Substitutions in a nanobody modelled against an ASCH domain protein

The starting design was a 119-residue nanobody (VHH) with no convincingly predicted way of sitting on its target, an ASCH domain-containing protein from Bacteroidota.

Target sequence: MKTISIRQPWASLICHGIKDIENRTWSCPKKYLGQRVLIHSSGKPLNYDNFYDSILTNEQLLALPENKEWKDFNFCTGSIIGSVKIVDCVQNHSSIWAEKGVYNWVLKDAILFDKPISNVKGKLSFWDYPYCGIEER

Starting nanobody: QVQLVESGGGLVQPGGSLRLSCAASGSDFPIYLMGWYRQAPGEQRESVASMNINGRPSYADSVKGRFTISRDNAKNTVALQMNSLKPEDTAVYYCHALQIIRGRIKHYWGQGTQVTVSS

Predicted starting complex, target first:
Amino acid sequence: MKTISIRQPWASLICHGIKDIENRTWSCPKKYLGQRVLIHSSGKPLNYDNFYDSILTNEQLLALPENKEWKDFNFCTGSIIGSVKIVDCVQNHSSIWAEKGVYNWVLKDAILFDKPISNVKGKLSFWDYPYCGIEER
Amino acid sequence: QVQLVESGGGLVQPGGSLRLSCAASGSDFPIYLMGWYRQAPGEQRESVASMNINGRPSYADSVKGRFTISRDNAKNTVALQMNSLKPEDTAVYYCHALQIIRGRIKHYWGQGTQVTVSS
Repeated sequence: MKTISIRQPWASLICHGIKDIENRTWSCPKKYLGQRVLIHSSGKPLNYDNFYDSILTNEQLLALPENKEWKDFNFCTGSIIGSVKIVDCVQNHSSIWAEKGVYNWVLKDAILFDKPISNVKGKLSFWDYPYCGIEER
Repeated sequence: QVQLVESGGGLVQPGGSLRLSCAASGSDFPIYLMGWYRQAPGEQRESVASMNINGRPSYADSVKGRFTISRDNAKNTVALQMNSLKPEDTAVYYCHALQIIRGRIKHYWGQGTQVTVSS
């Protein structure tokens, strides 16, 4: 199944359905529009005190759900944590998550897995992971 | 539990000024974001201004250059200086606080204070 690596906290915010944009310097290939992809979480472990203040705008902070604990966001790294459908690729999207000067991949139908698939090394761009509904095992 | 106490609303003529104030009490944990929302009759509540614990402000486009938010972290107070008031600024203004405790996000709201801008 096609997989994309995304740095935390953005990977978990996407899989929770909070962040509806993936910002990339390259356009999403047309063949992946309408496709569901796995989300691999990458990056350094989050310092909780730095997460909210250092990297979110006030508007993005206000979009975080009420009464969530740190564990409920599942900010693990090196893991496949869920999936999302890529439905469009535009520039200058009006979402509070959209960055100017890059491509905004529009995301829908986010799924957070109950258990992440741990110890997975990320790769660049779209890459293949042998996913066959592992949670059914 | 955080309690928010607002003051400073009232009736003012167009072009006038008001200063809203809000004090937070009832918690030993830092309040990460403090700010102001407003709601006019028949409209949705909208963000007006906010300031995070490090003093970074954010403003709605409709109030930029006219309103100034300030914050005192030692007293857990936030103020909104509203200048050059217009009839479209008429609304109930709500103090808002966001607290984060061990990753748990909590929102608190004041009771609201009426601001009326009328000739």

All structures and effects here came from computation, and none was tested at the bench. Each mutant was built on and compared with the baseline, meaning the best design so far. Substitutions are always in the nanobody, which is numbered sequentially rather than by an antibody scheme.

1. The pair p.Leu33Phe (CDR1) and p.Ile105Val (CDR3) ranked worse than the start. Neither design had a reliable placement, so there were no contacts to explain the difference.

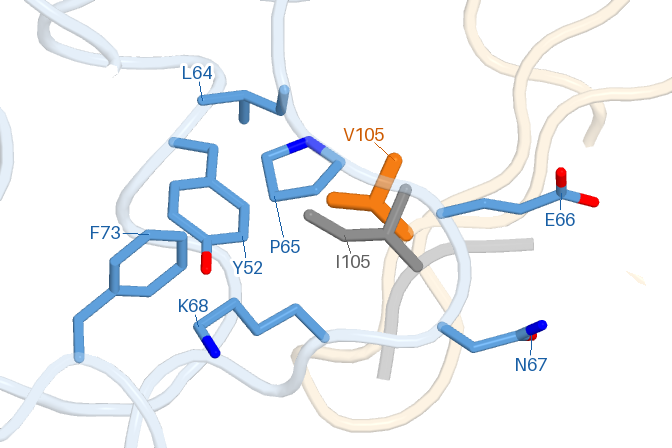
Close-up of p.Ile105Val with target Tyr52 and Leu64 to Lys68, showing the old side chain in gray, the new in orange and target residues in blue. The close-ups each come from a single predicted structure, whose polar contacts are dashed; the description keeps to bonds found in a majority of the models.

2. In CDR3, p.His107Tyr was predicted to stabilize the complex greatly and became the baseline. With histidine the pose had been uncertain. Tyrosine lay against target Leu62 and Glu66 and hydrogen-bonded to the backbone of target Leu61, Leu62 and Leu64, while its own backbone bonded to Glu66. Its longer reach and hydroxyl probably suited this spot, where a helix ends and leaves backbone groups free.

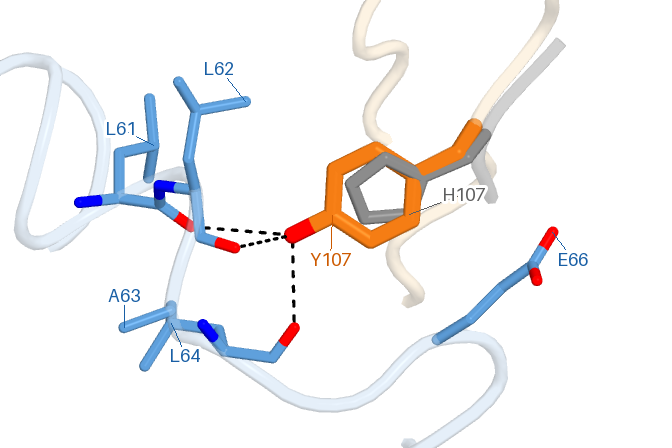
Close-up of p.His107Tyr with target Leu61 to Leu64 and Glu66.

3. Combining p.Arg56Ala and p.Ser58Thr (CDR2) with p.Arg102Ser (CDR3) ranked far worse, leaving no dependable pose. In the baseline, nanobody Arg56 had hydrogen-bonded to target Asn58 and the backbone of target Leu56. Nanobody Ser58 had rested on that same asparagine, while Arg102 only grazed target Tyr48. Disturbing CDR2 may have done the damage, but no substitution was tested alone.

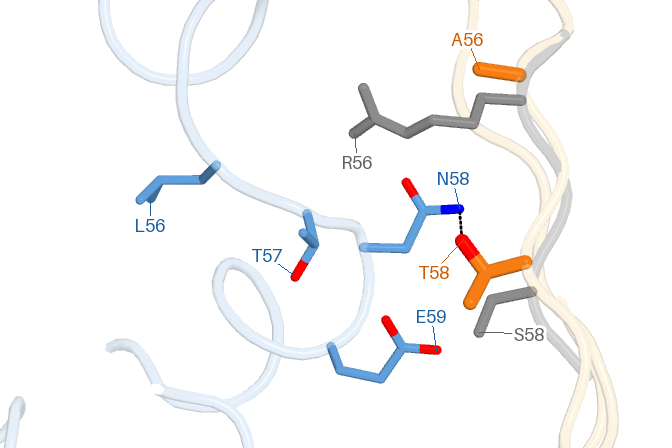
Close-up of p.Arg56Ala and p.Ser58Thr with target Leu56 to Glu59.

4. Together, p.Leu98Phe and p.Tyr107Asp in CDR3 were predicted to destabilize the complex severely, and the placement became uncertain. Nanobody Leu98 had covered target Leu61 and Leu62. Aspartate at 107 removed the ring and put a negative charge where tyrosine had met target Glu66, a plausible cause, although the bulkier Phe98 may have contributed.

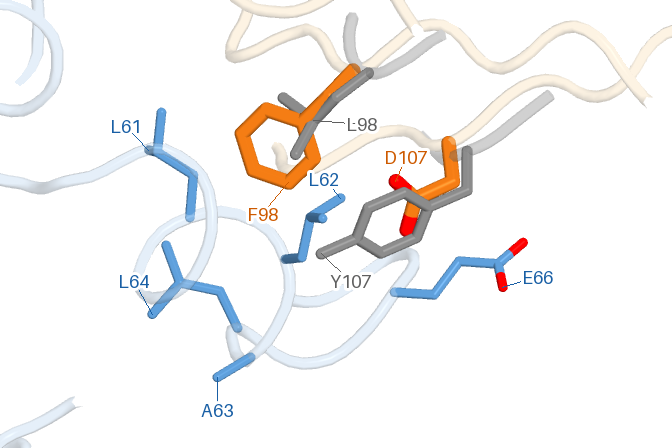
Close-up of p.Tyr107Asp and p.Leu98Phe with target Leu61 to Leu64 and Glu66.

5. The mutant with p.Asn52Ser and p.Arg56Lys (CDR2) plus p.Ile105Lys (CDR3) ranked far worse and could not be placed reliably. Nanobody Asn52 had only brushed target Asn58, which Arg56 hydrogen-bonded. Ile105 had nestled against target Tyr52 and Leu64, with a backbone-to-backbone bond to Asn67. A charge on that hydrophobic surface is one possible explanation.

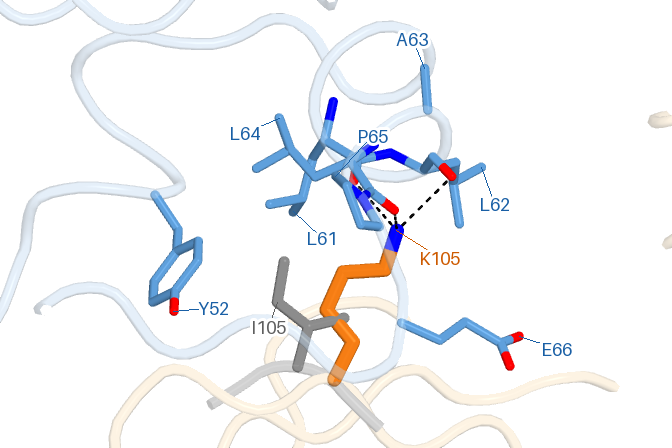
Close-up of p.Ile105Lys with target Tyr52 and Leu61 to Glu66.

6. On its own, p.Gly103Val in CDR3 ranked worse. Valine kept glycine's backbone bond to target Tyr52 and added contact with target Tyr48, Glu69 and Trp70, and nanobody Lys106 settled against target Asn67. However, nanobody Tyr37 left target Leu62, and Arg56 lost a hydrogen bond to target Asn58. Extra local contact did not guarantee a better complex.

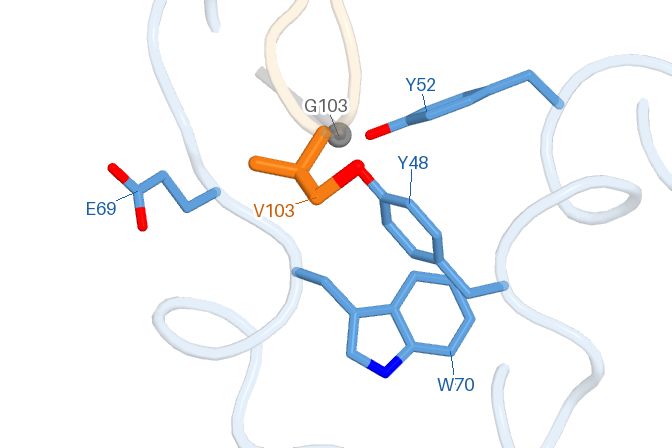
Close-up of p.Gly103Val with target Tyr48, Tyr52, Glu69 and Trp70.

7. The substitution p.Leu98Asn was predicted to destabilize the complex. Leucine had contacted both target Leu61 and Leu62, whereas asparagine scarcely reached Leu61. A polar amide was probably a poor cover for this greasy face of the helix.

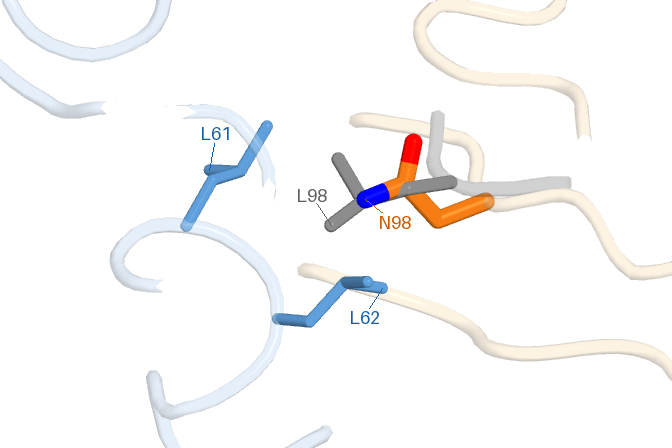
Close-up of p.Leu98Asn with target Leu61 and Leu62.

8. With p.Leu33Arg, p.Ser50Tyr and p.Leu98Gln, one in each CDR, the mutant ranked far worse and had no trustworthy pose. Nanobody Leu33 had leaned on target Asn58 and Leu62, Ser50 had hydrogen-bonded to that asparagine, and Leu98 had covered the target's leucine pair. Any of these changes could have been responsible.

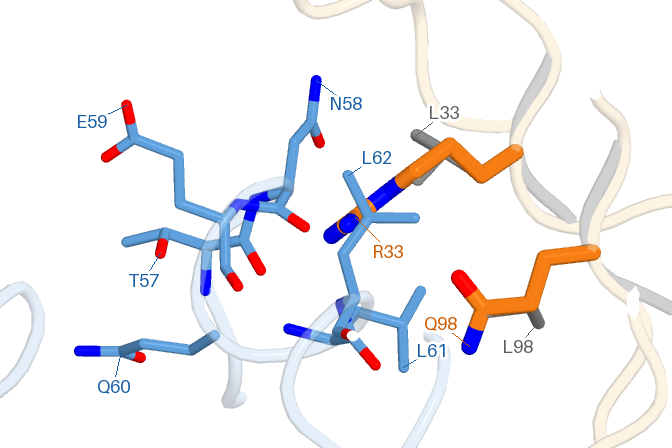
Close-up of p.Leu33Arg and p.Leu98Gln with target Thr57 to Leu62, the mutant laid onto the earlier design's pose.

9. Alone, p.Leu33Arg was predicted to destabilize the complex sharply, again without a reliable pose. It was therefore enough to account for the previous result, without clearing the other two substitutions. A long, charged side chain probably fitted badly where leucine had met target Asn58 and Leu62.

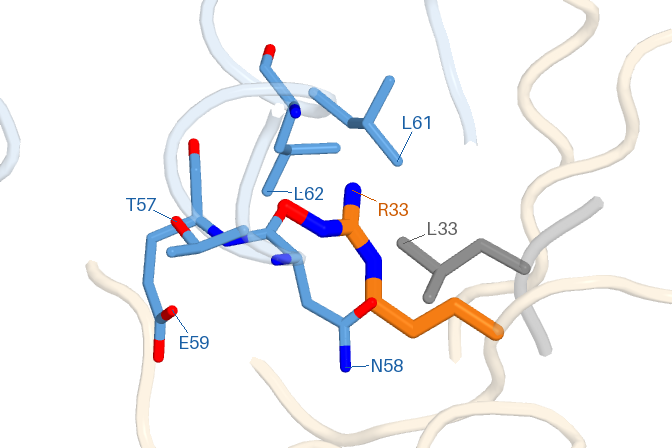
Close-up of p.Leu33Arg with target Thr57 to Glu59, Leu61 and Leu62.

10. In CDR3, p.Ile100Tyr ranked worse. Both side chains touched target Tyr52, but hydrogen bonds disappeared elsewhere: from nanobody Arg56 to target Asn58, from Gly103 to target Tyr52, and from Tyr107 to the backbone of target Leu62. The larger ring may have nudged the nanobody out of position.

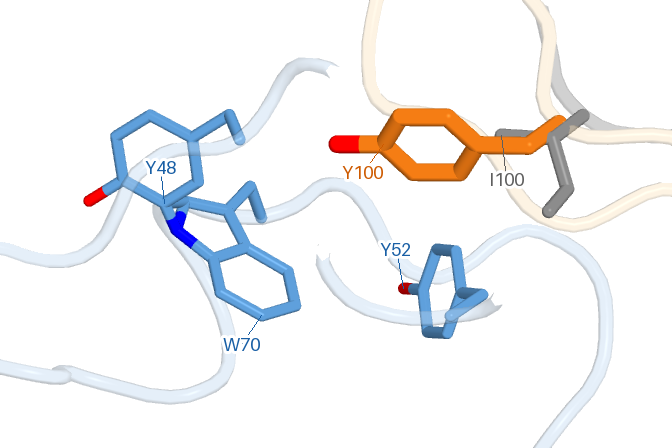
Close-up of p.Ile100Tyr with target Tyr48, Tyr52 and Trp70.

11. The pair p.Leu33Ile and p.Gly103Arg was predicted to stabilize the complex, and both were carried forward. Isoleucine kept the contacts with target Asn58 and Leu62 and added Leu61. Arginine gave up glycine's backbone bond to target Tyr52 but lay against target Tyr48 and Trp70, aromatic rings that can suit its flat, charged tip. The shifts at nanobody Lys106, Tyr37 and Arg56 matched those in mutant 6, so they did not explain the gain, and neither substitution could be credited alone.

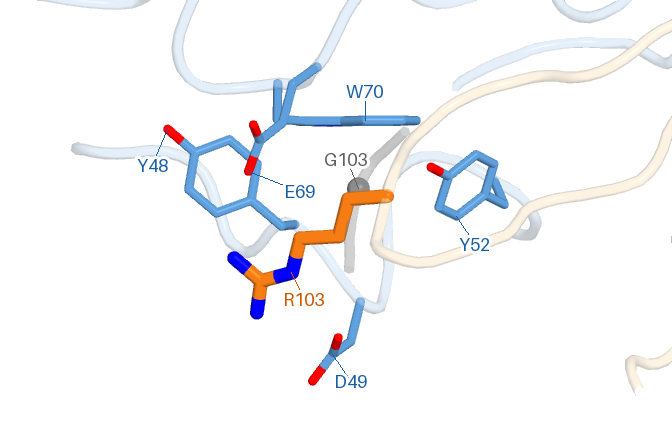
Close-up of p.Gly103Arg with target Tyr48, Asp49, Tyr52, Glu69 and Trp70.

12. Introducing p.Tyr32Ser (CDR1), p.Ile105Gln and p.Tyr107Gln ranked far worse, and the pose became unreliable. Nanobody Tyr32 had hydrogen-bonded to target Asp53 and touched Leu61, Ile105 had met target Leu64, and Tyr107 had gripped the helix end. Polar replacements probably stripped away too much hydrophobic contact.

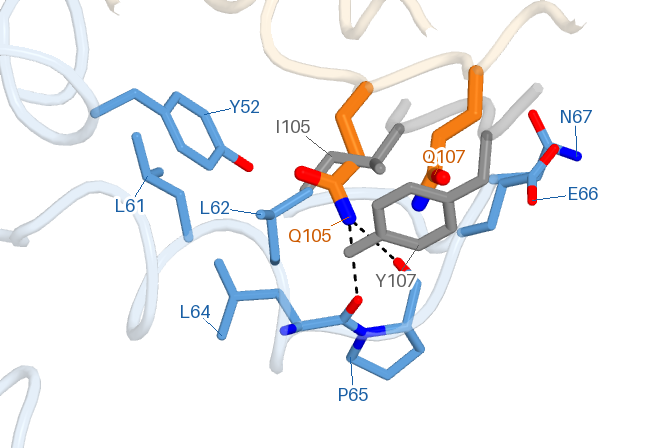
Close-up of p.Ile105Gln and p.Tyr107Gln with target Tyr52, Leu61, Leu62 and Leu64 to Asn67.

13. The trio p.Tyr32His, p.Asn52Arg and p.Arg56Lys ranked better and became the baseline. Where asparagine had made only a glancing contact, nanobody Arg52 lay along target Asn58 and hydrogen-bonded to it and to the backbone of target Tyr52 and Leu56. Lys56 kept the backbone bond to target Asn58, and Arg103 gained one to target Tyr48. His32 lost tyrosine's contacts apart from a faint touch on target Asp53. The new arginine, a long hydrogen-bond donor, was a plausible but unisolated source of the gain.

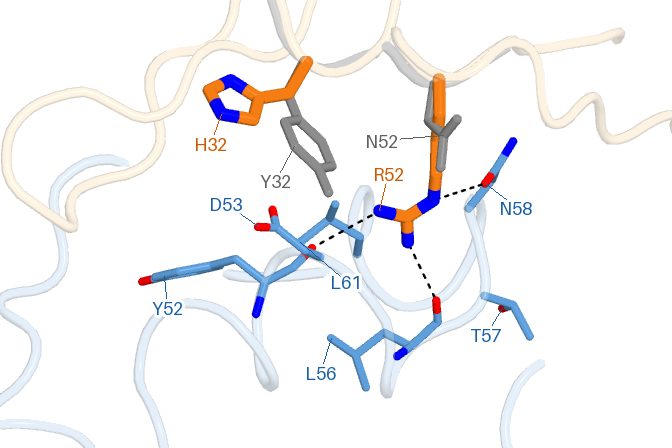
Close-up of p.Asn52Arg and p.Tyr32His with target Tyr52, Asp53, Leu56 to Asn58 and Leu61.

14. Pairing p.Ser58Pro with p.His96Tyr (CDR3) was predicted to destabilize the complex substantially. Proline still touched target Asn58, and Tyr96 met target Leu62 more fully than histidine had. Yet nanobody Ile33 lost that leucine, Arg52 no longer lay along target Asn58, and Lys56 lost its bond there. Proline may have distorted CDR2, or tyrosine may have crowded the interface.

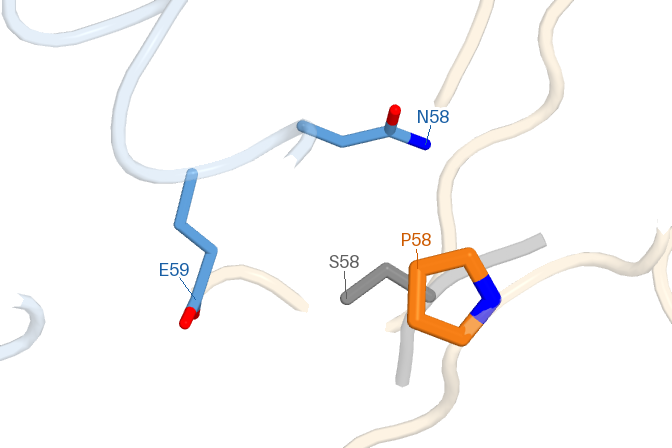
Close-up of p.Ser58Pro with target Asn58 and Glu59.

15. In CDR2, p.Pro57Ala ranked about the same, so the baseline stayed. Both residues only skimmed target Asn58, consistent with a peripheral position.

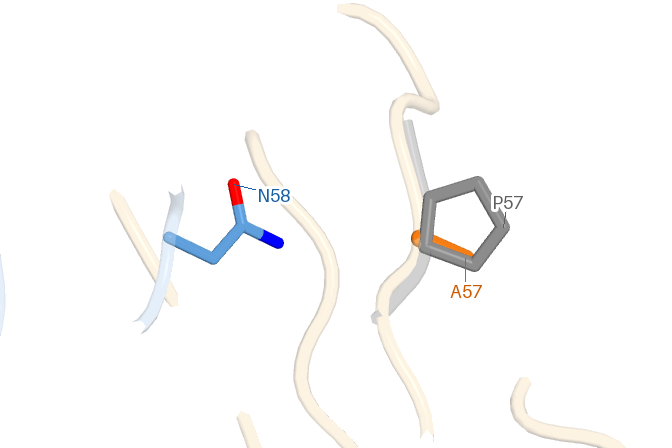
Close-up of p.Pro57Ala with target Asn58.

16. The combination of p.Ser58Asp and p.Ile105Lys ranked far worse. Aspartate still touched target Asn58 but sat near the like-charged target Glu59. Lysine kept contact with target Tyr52 and gained a salt bridge to Glu69 and hydrogen bonds to that loop, while losing isoleucine's Leu64 contact and Asn67 bond. Nanobody Arg52 gained a bond to the backbone of target Asp53, but Leu98 left target Leu62, and Arg103 lost target Trp70 and its backbone bond to Tyr52. Repulsion and lost packing probably outweighed the new polar contacts.

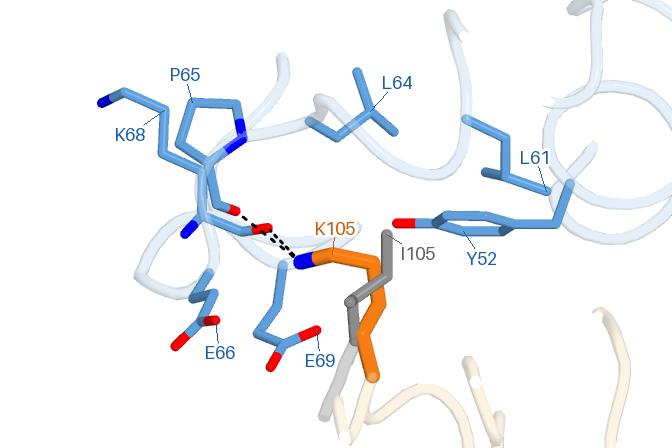
Close-up of p.Ile105Lys with target Tyr52, Leu61, Leu64 to Glu66, Lys68 and Glu69.

17. With p.Ile33Val, p.Ser58Glu and p.Arg104Tyr (CDR3), the complex was predicted to be strongly destabilized. The shorter valine kept target Leu62 but lost Asn58 and Leu61. Tyr104 still touched target Asn67 and Glu69, without arginine's salt bridge to Glu69, and Arg103 lost its bond to target Tyr52. Glutamate added contact with target Thr57 and a bond to the backbone of target Asn58, and nanobody Tyr37 and Ser50 also gained contacts, but these apparently did not compensate.

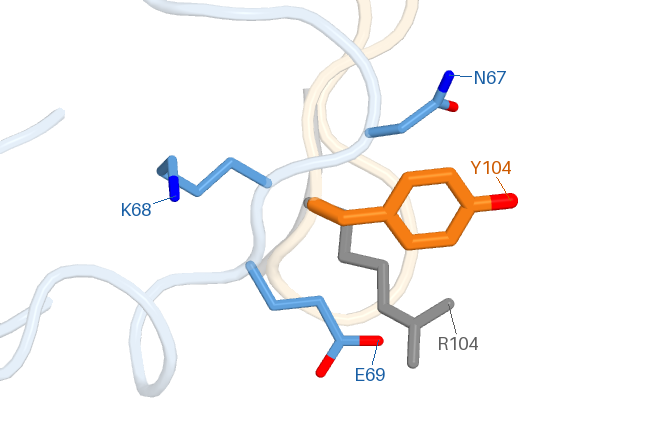
Close-up of p.Arg104Tyr with target Asn67, Lys68 and Glu69.

The best design overall was mutant 13, which ranked far better than the start and had a confidently predicted interface. It carried p.Tyr32His, p.Leu33Ile, p.Asn52Arg, p.Arg56Lys, p.Gly103Arg and p.His107Tyr.

Final nanobody: QVQLVESGGGLVQPGGSLRLSCAASGSDFPIHIMGWYRQAPGEQRESVASMRINGKPSYADSVKGRFTISRDNAKNTVALQMNSLKPEDTAVYYCHALQIIRRRIKYYWGQGTQVTVSS

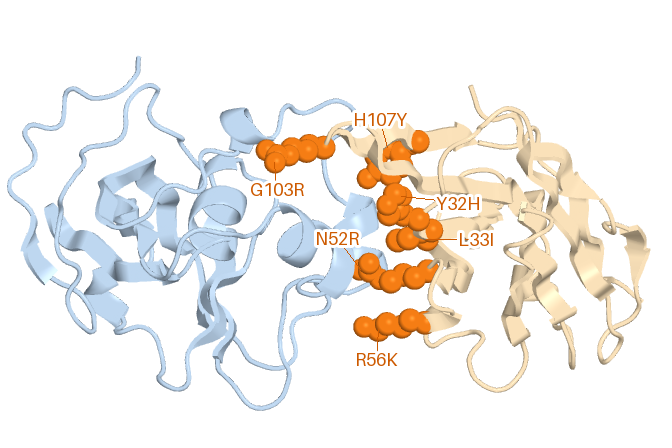
The whole final complex, with the target pale blue, the nanobody pale orange and side chains that differ from the start as orange spheres.

For this target, the predictions favored tyrosine at nanobody position 107, bonding to the backbone around target Leu61 to Leu64. They favored aliphatic side chains at nanobody 33, 98, 100 and 105, covering target Tyr52, Leu61, Leu62 and Leu64. Target Asn58 was best met by the CDR2 group of Ser50, Arg52, Lys56 and Ser58. In the best CDR3, Arg103 lay on target Tyr48 and Trp70, Arg104 paired with target Glu69, and Lys106 bonded to target Asn67.

The predictions disfavored arginine at nanobody 33, asparagine at 98, tyrosine at 100 and valine at 103, each tested alone. Replacing nanobody Ser58, Ile105 or Tyr107 always ranked worse too, though only ever alongside other substitutions. New polar contacts did not rescue mutants that gave up hydrophobic cover of the target's leucines.